The target is the YbjN domain-containing protein from Paracoccaceae.

Target sequence: MTAFAKILTLSTLALAPAASGAQTLLDASDPEAIAAIARGYGAVEVTSDAVGDPMLRGRMDGTQYLVLFYGCENGRNCTNIQFRAAWVNTGAVTQNTIQAWNNDNRFGKATLDAENDPVIQWDVNLFGGVSRANLDDTFDWWRVVLDGFTDHLE

Starting binder sequence: MSEIKKILREILILLENGKTEEAKQIMVEKLGLPPDATEDDMQYVYDEALIKKVALEKLKNFQ

Folding the sequences together gives this model.
């Protein structure tokens, strides 16, 4: 009576390491790379602000916006960006207008500035880098915010 | 109200009422627009003055 005639053969499959191409991460240290993404949404000029930090000047659906760069070292190696747009208030926009936006919308902080003019801002942390797809989607969200707030001010 | 805001508000109201040549004249006199400028040039100069107002007031940096 032979109960143990089975030979167990362990086949070791060598798992080849997955080939990983390092995906290029984008951050705020390269304003031209950020501008290349932004140009998918309209005209963009790369320039500098009054303190010497990078700034993008863009236009989406007829509305001017800025990309301000923060966390910079002498105008370079910035870590964060802020989308910003503003309008001159001819008298129709009130604190209640601003409050209604902020209550009903997840993205875009609305304020009245020191001259009672409406401003919409969205700060985006880019420290450590993001994928191109992530940053492109961020700009698409900004387009939605900017269009929505422009309609809200009408 | 700041002087730049008063100028931009007047230009905006004139443009909204179709008074493009009057708006252009204010921009020539007060914002350095060339007298032979186009409407695209007027948009650019208006936007430059607005940027000067908006971008100079950076929020505190958390560096």
């Amino acid at each position: 009576m032979t109960a143990f005639a089975k030979i167990l053969t362990l086949s070791t499959l060598a798992l080849a390491p997955a080939a990983s191409g390092a995906q290029t991460l984008l951050d705020a240290s390269d304003p031209e790379a950020i501008a290349a993404i932004a140009r998918g949404y309209g005209a963009v000029e790369v320039t500098s602000d009054a303190v010497g930090d990078p700034m993008l000047r863009g236009r989406m659906d007829g509305t001017q916006y800025l990309v301000l760069f923060y966390g910079c070292e002498n105008g370079r190696n910035c870590t964060n960006i802020q989308f910003r747009a503003a309008w001159v208030n001819t008298g129709a926009v009130t604190q209640n207008t601003i409050q209604a936006w902020n209550n009903d919308n997840r993205f875009g902080k609305a304020t009245l500035d020191a001259e009672n003019d409406p401003v919409i801002q969205w700060d985006v942390n880019l420290f450590g880098g993001v994928s191109r797809a992530n940053l492109d989607d961020t700009f698409d969200w900004w387009r939605v915010v900017l269009d929505g707030f422009t309609d809200h001010l009408e | 109200m700041s002087e730049i805001k008063k100028i931009l508000r007047e230009i905006l109201i004139l443009l909204e009422n179709g008074k493009t040549e009057e708006a252009k004249q204010i921009m020539v006199e007060k914002l350095g627009l060339p007298p032979d400028a186009t409407e695209d040039d007027m948009q650019y100069v208006y936007d430059e003055a607005l940027i000067k107002k908006v971008a100079l007031e950076k929020l505190k940096n958390f560096q």

Every structure and every outcome below was computed, not measured, so each effect on binding should be read as a prediction drawn from modelled complexes.

### Mutant 1: Leu50 to Met

The first replacement was Leu50 to Met, in helix 3 of the binder. In the parent, here the starting design, Leu50 only grazed the target's Gln64, Ala86 and Val88. My guess, following the prediction, was that Leu50 to Met weakened binding, by a plain margin. The parent was kept. With Met50 the model no longer settled on a reliable placement of the binder, so there were no new contacts to read. Leucine and methionine are both nonpolar and similar in size, and the old contacts do not explain the loss.

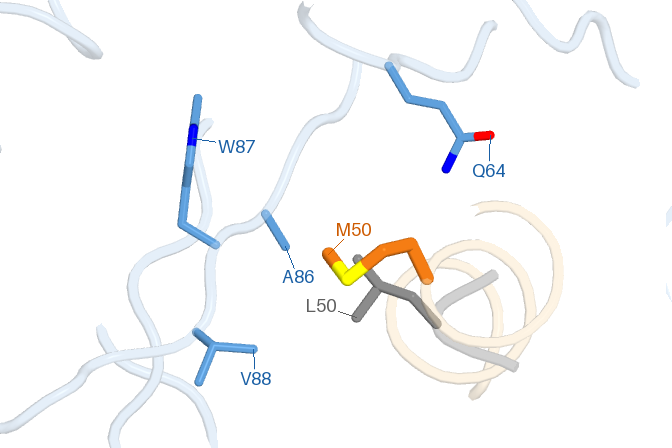
Close-up of Leu50 to Met, with the old side chain in gray, the new one in orange and the target's Gln64, Ala86, Trp87 and Val88 in blue. Only one of the repeated predictions is pictured each time, with dashes for its possible hydrogen bonds; the text follows the consensus of the predictions, so the two can differ.

### Mutant 2: Ala55 to Ile

Ala55, one helical turn further along helix 3, lay against the target's Met55. Change: Ala55 to Ile. Predicted effect on the binder's hold on the target: neither tighter nor looser, to within a small difference. The parent stayed in place. Ile55 kept the contact with Met55 and added one with Ala50 of the target, which the binder's Leu59 also reached. Meanwhile, the binder's Val54 lost its contacts with Arg84 and Ala86. The larger nonpolar side chain probably gained surface in one place while the interface gave some up in another.

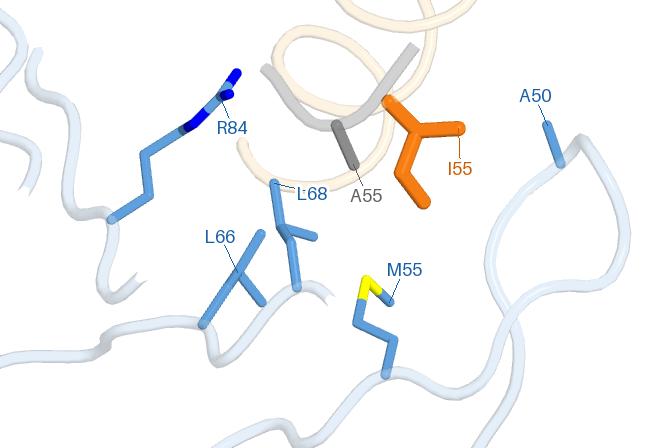
Close-up of Ala55 to Ile beside the target's Ala50, Met55, Leu66, Leu68 and Arg84.

### Mutant 3: Ile51 to Met

Ile51 sat in the middle of the helix 3 contact, against the target's Arg57, Gln64 and Leu66. Predicted binding after Ile51 to Met was stronger, by a plain margin, and this mutant became the new parent. Met51 still rested on Gln64 and Leu66 but no longer on Arg57, so the list of contacts grew shorter, not longer. The contacts therefore do not account for the gain. One possibility is that methionine's unbranched, flexible side chain fitted more easily against nonpolar Leu66.

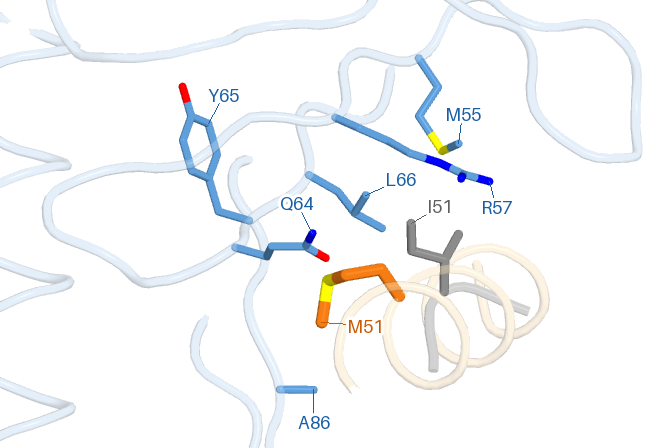
Close-up of Ile51 to Met with the target's Met55, Arg57, Gln64, Tyr65, Leu66 and Ala86.

### Mutant 4: Leu50 to Met and Lys52 to Asp

Two replacements were made together on the Met51 parent. Leu50, which touched the target's Ala86, Trp87 and Val88 only lightly, became Met. Lys52, which had no steady partner on the target, became Asp, reversing its charge. The pair was worth a look, because it was predicted to impair binding to the target, again plainly. The parent was retained. This time the model did place the binder: Met50 lay against Ala86, Trp87 and Val88, and Asp52 formed a salt bridge with the target's Arg57, as opposite charges should. Against that, the binder's Ser2 lost its hydrogen bond to Glu115. The new contacts looked favorable, so they do not explain the result, and the pair cannot be split from this mutant alone.

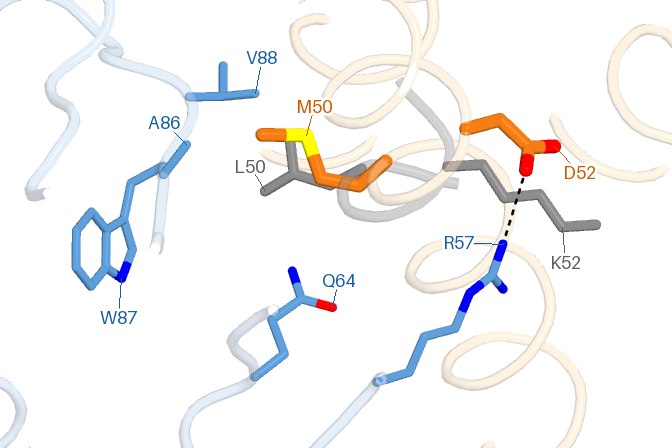
Close-up of Leu50 to Met and Lys52 to Asp with the target's Arg57, Gln64, Ala86, Trp87 and Val88.

### Mutant 5: Leu50 to Met

Leu50 to Met was now tried alone on the Met51 parent, where Leu50 still made only light contact with the target's Ala86, Trp87 and Val88. The binder was altered by this single replacement, and its predicted grip on the target was thereby loosened, by a large margin. The parent was unchanged. No dependable complex came out of the model, so the loss cannot be traced to any one contact. It did show that Met50 was unfavorable here without any help from a change at position 52.

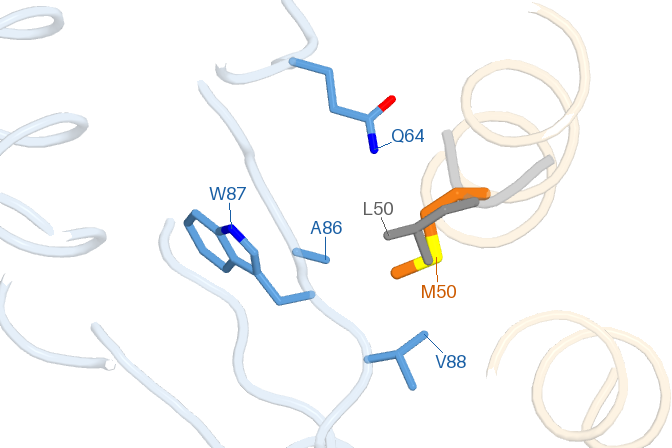
Close-up of Leu50 to Met with the target's Gln64, Ala86, Trp87 and Val88.

### Mutant 6: Asp47 to Ser and Met51 to Ala

Asp47 made a salt bridge with the target's Arg59 and also lay against Gln64. Met51 covered Gln64 and Leu66. Carrying Ser47 and Ala51 in their place, the binder was expected to attach to the target far less firmly, and the parent stood. The model could not dock this mutant with any certainty. A likely reason is that serine has no charge to offer Arg59 and alanine has much less nonpolar surface than methionine, though the two losses were never separated.

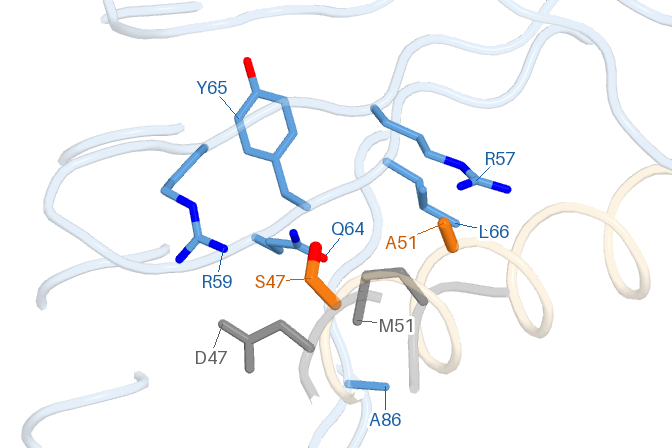
Asp47 to Ser and Met51 to Ala, laid onto the earlier design's pose, with the target's Arg57, Arg59, Gln64, Tyr65, Leu66 and Ala86.

### Mutant 7: Ala55 to Val

Position 55 came up again, this time with Met51 next to it in sequence terms four residues back. Ala55 rested against the target's Met55. My guess, in line with the prediction, was that Ala55 to Val weakened binding, and severely. The parent carried on. The modelled binder lost any well-defined seat on the target. Added bulk is not a sufficient explanation, since the still larger isoleucine had been roughly neutral at this position in the starting design. The contacts leave the difference unexplained.

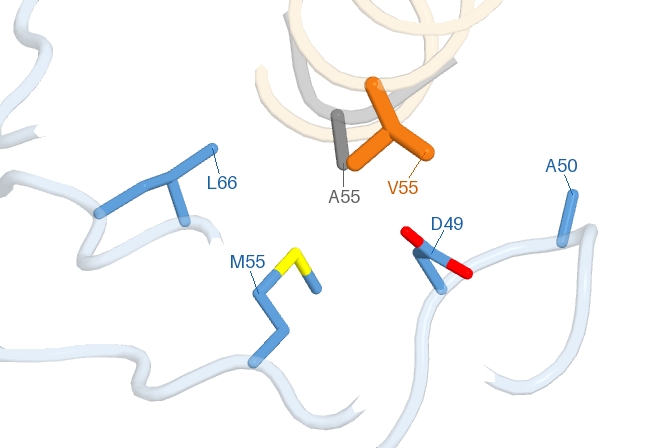
Close-up of Ala55 to Val with the target's Asp49, Ala50, Met55 and Leu66.

### Mutant 8: Leu12 to Tyr and Met51 to Gln

Leu12, in helix 1, lay against the target's Val88 and Thr90, while Met51 in helix 3 covered Gln64 and Leu66. Change: Leu12 to Tyr together with Met51 to Gln. Predicted effect on the binder's hold on the target: much looser. The parent was kept. Neither new side chain could be assigned trustworthy contacts. Both replacements brought polar groups to places where the binder had offered purely nonpolar side chains, which may have cost it contact, but either one could have been responsible.

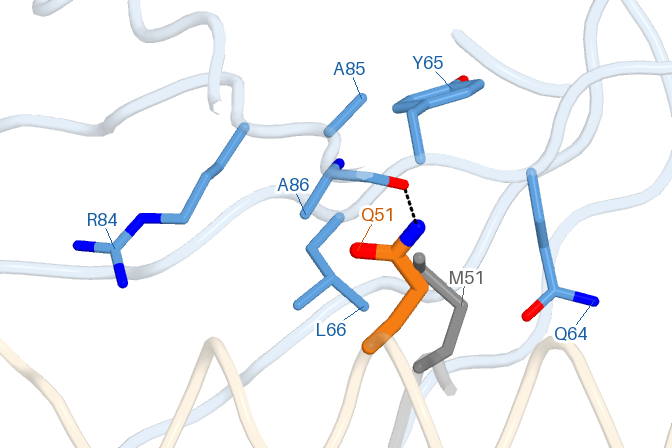
Close-up of Met51 to Gln with the target's Gln64, Tyr65, Leu66, Arg84, Ala85 and Ala86.

### Mutant 9: Leu50 to Met and Asn61 to Phe

Leu50, with its light touch on the target's Ala86, Trp87 and Val88, became Met once more. Near the end of helix 3, Asn61, which sat against Tyr70, became Phe. Predicted binding after the two replacements was far weaker, and the parent was not displaced. The model offered no convincing arrangement of the complex. Met50 alone had already produced a loss of this size in the same parent, so the result says little about Phe61, except that it did not rescue the binder.

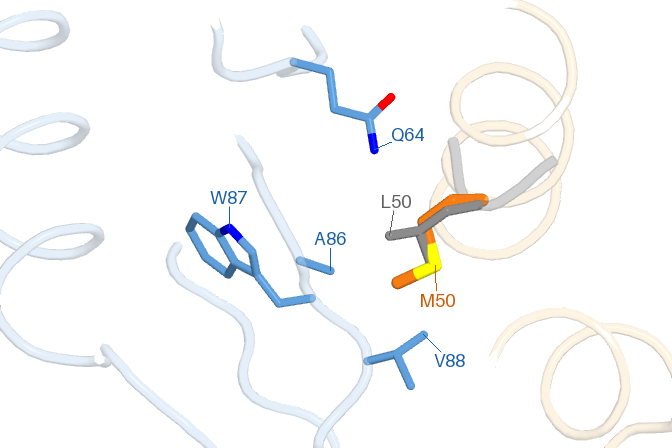
Close-up of Leu50 to Met with the target's Gln64, Ala86, Trp87 and Val88.

### Mutant 10: Leu50 to Phe

Here Leu50, still only brushing the target's Ala86, Trp87 and Val88, was replaced by an aromatic residue. Leu50 to Phe was worth a look, because it was predicted to impair binding to the target badly. The parent held its place. Again the binder could not be positioned with confidence. Phenylalanine is bulkier than leucine and may not have fitted in the space available, although the model gave no contacts to test that idea.

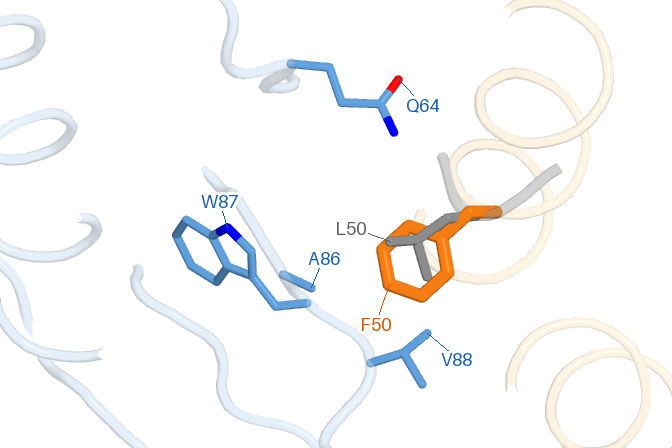
Close-up of Leu50 to Phe with the target's Gln64, Ala86, Trp87 and Val88.

### Mutant 11: Glu16 to Gln and Leu59 to Ile

Glu16, in helix 1, made a hydrogen bond to the target's Thr90. Leu59, in helix 3, was hydrogen-bonded to Tyr70 through its backbone, not its side chain. The binder was altered by Glu16 to Gln and Leu59 to Ile, and its predicted grip on the target was kept about as it was. The parent was not replaced. Both hydrogen bonds survived. Glutamine can still form hydrogen bonds without glutamate's charge, and swapping one nonpolar side chain for another left the backbone contact in place, which probably accounts for the small effect.

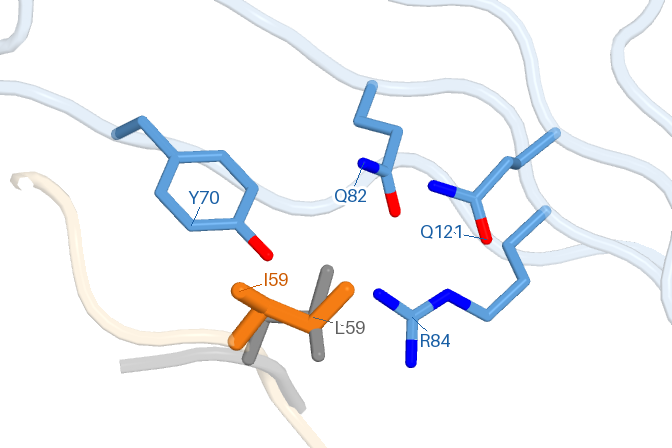
Close-up of Leu59 to Ile with the target's Tyr70, Gln82, Arg84 and Gln121.

### Mutant 12: Leu59 to Val

Position 59 was then changed alone. Leu59 still held Tyr70 of the target by a backbone hydrogen bond. Carrying Leu59 to Val, the binder was expected to attach to the target with about equal firmness, and the parent remained. Val59 kept the same backbone bond. The side chain became smaller but stayed nonpolar, and the recorded contact did not depend on it, so a near-neutral result is reasonable.

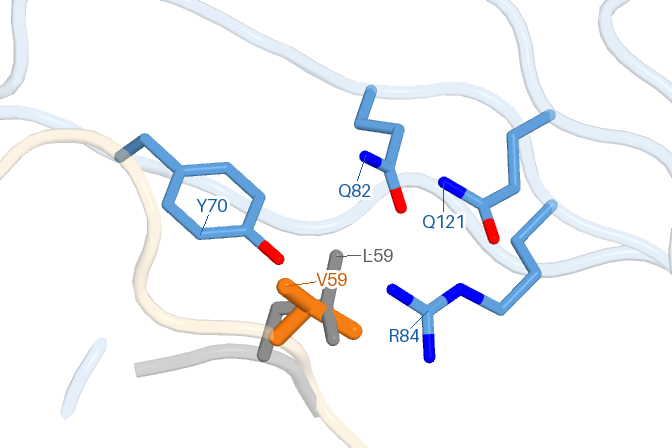
Close-up of Leu59 to Val with the target's Tyr70, Gln82, Arg84 and Gln121.

### Mutant 13: Asp47 to Ser and Leu50 to Tyr

Asp47 paired with the target's Arg59 and lay against Gln64; Leu50 lightly met Ala86, Trp87 and Val88. My guess, following the prediction, was that Asp47 to Ser with Leu50 to Tyr weakened binding by a large margin. The parent stayed. No pose was firm enough to interpret. Serine gave up the charge that had faced Arg59, and tyrosine put a bulky aromatic side chain at position 50; either or both may have contributed.

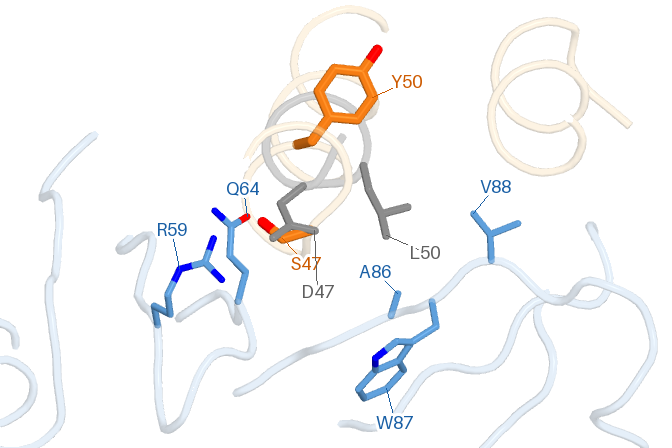
Asp47 to Ser and Leu50 to Tyr, laid onto the earlier design's pose, with the target's Arg59, Gln64, Ala86, Trp87 and Val88.

### Mutant 14: Val54 to Glu and Leu59 to Asp

Val54 lay against the target's Leu66, Arg84 and Ala86, and Leu59 kept its backbone bond to Tyr70. Change: Val54 to Glu and Leu59 to Asp. Predicted effect on the binder's hold on the target: neither clearly tighter nor clearly looser. The parent was carried on. Glu54 formed a salt bridge with Arg84 and still touched Ala86, but it lost Leu66 and came near Asp113, which has the same charge. Asp59 kept the backbone bond. Elsewhere, the binder's Lys53 gained a salt bridge with Glu115. Charge gained and charge repelled probably came close to cancelling.

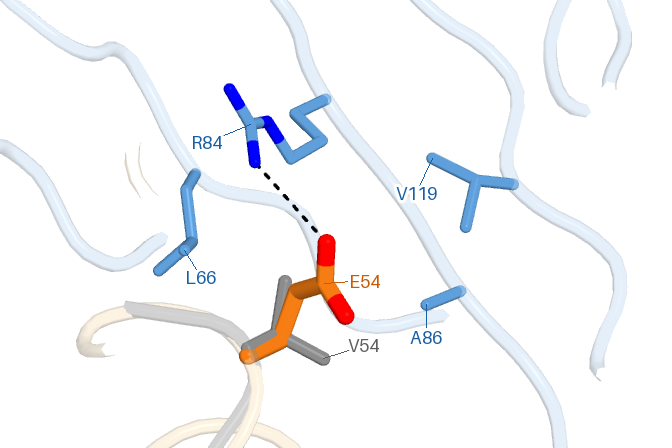
Close-up of Val54 to Glu with the target's Leu66, Arg84, Ala86 and Val119.

### Mutant 15: Ser2 to Ala and Leu50 to Gly

Ser2, at the start of helix 1, bonded to the target's Glu115 through both its backbone and its side chain. Leu50 kept its slight contact with Ala86, Trp87 and Val88. Predicted binding after Ser2 to Ala and Leu50 to Gly was far weaker, and the parent was retained. The model lost track of where the binder should sit. Alanine lacks the hydroxyl group of serine, and glycine removes the nonpolar side chain at position 50 altogether, but the two effects cannot be told apart.

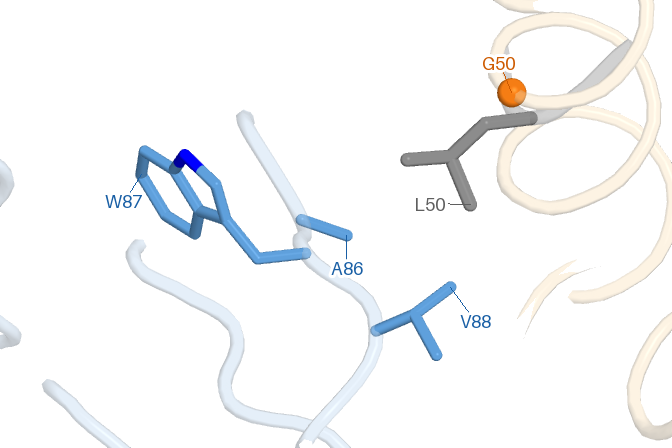
Close-up of Leu50 to Gly with the target's Ala86, Trp87 and Val88.

### Mutant 16: Lys52 to Asp and Ala55 to Ile

Two positions seen before were now changed together. Lys52 had no steady contact with the target, and Ala55 rested against Met55. The pair was worth a look, because it was predicted to improve binding to the target by a large margin. This mutant became the new parent. Asp52 made a salt bridge with the target's Arg57, and Ile55 settled against Ala86. The whole binder shifted: Lys5 gained contact with Val88 and a side-chain hydrogen bond to the backbone of Glu115, while Ser2 lost its bonds to Glu115 and Lys5 its salt bridge with Asp113. Placing a negative charge by Arg57 probably helped, but the share belonging to each replacement is unknown.

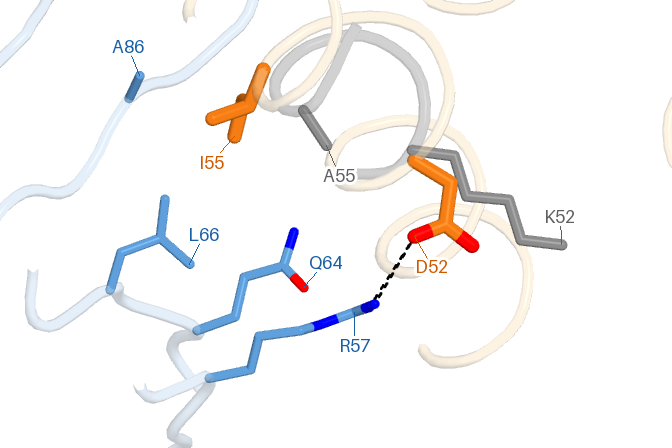
Lys52 to Asp and Ala55 to Ile, with the old binder laid onto the new pose, beside the target's Arg57, Gln64, Leu66 and Ala86.

### Mutant 17: Leu50 to Met

Leu50 to Met was tested once more, now on the parent with Met51, Asp52 and Ile55. Leu50 still made only faint contact, with the target's Gln64, Ala86, Trp87 and Val88. The binder was altered by this one replacement, and its predicted grip on the target was thereby loosened by a large margin. The parent was kept. As before, the model found no trustworthy complex. The improved surroundings did not make Met50 acceptable, and the contacts still do not say why.

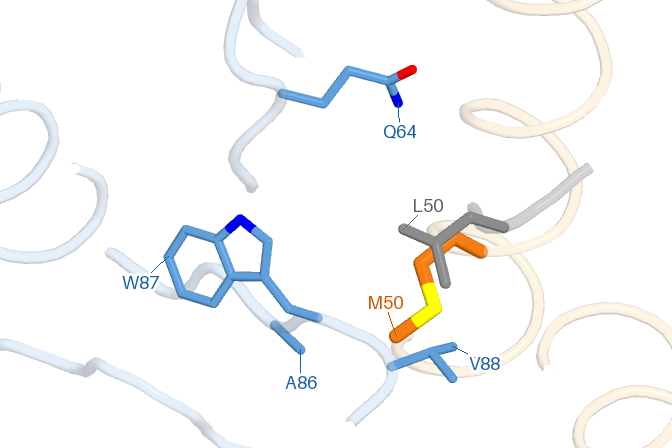
Close-up of Leu50 to Met with the target's Gln64, Ala86, Trp87 and Val88.

### The best design and what the target wants

The overall best was mutant 16, which carried Met51, Asp52 and Ile55. It was predicted to bind far more strongly than the starting design.

Final binder sequence: MSEIKKILREILILLENGKTEEAKQIMVEKLGLPPDATEDDMQYVYDEALMDKVILEKLKNFQ

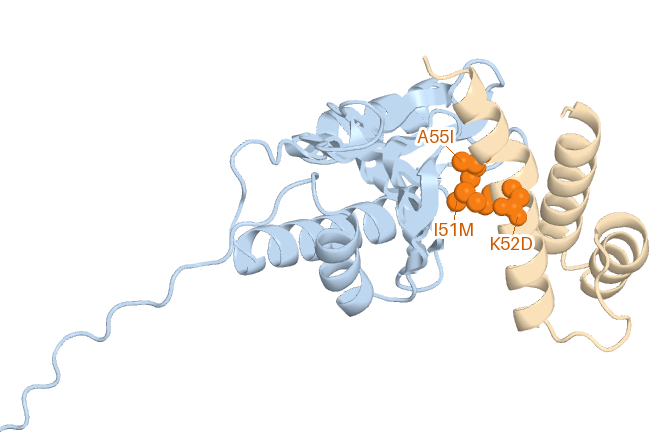
The whole final complex, with the target in pale blue, the binder in pale orange and the side chains that differ from the start shown as orange spheres.

The predictions favor a binder that answers this target's charges with opposite ones. On helix 3, Asp47 faces Arg59, while Glu48 and Asp52 both pair with Arg57. Lys5 and Lys58 serve the target's acidic patch of Asp113, Glu115 and Asp117. Serine at 47 appeared only in heavily weakened mutants, always with a second replacement, so keeping the acid there is sensible but not proven.

Between the charges, the target wants nonpolar side chains. Met51 against Gln64 and Leu66 was predicted to be better than isoleucine; alanine and glutamine there came only in poor double mutants. In helix 1, Leu12 covers Val88 and Thr90, and its one replacement, tyrosine, was also part of a poor pair.

Position 50 is the clearest warning. Its contacts are slight, yet every mutant that changed it was predicted to be worse, and methionine and phenylalanine failed on their own. Leucine should stay, and a residue with few contacts should not be assumed free to change.

Position 55 depends on its surroundings: isoleucine was about neutral in the starting design and part of the large gain beside Asp52, whereas valine was harmful with Met51 and Lys52. Position 59 is more forgiving, since isoleucine, valine and aspartate all came out near neutral, two of them in pairs. It is a better place to vary than positions 50 or 51.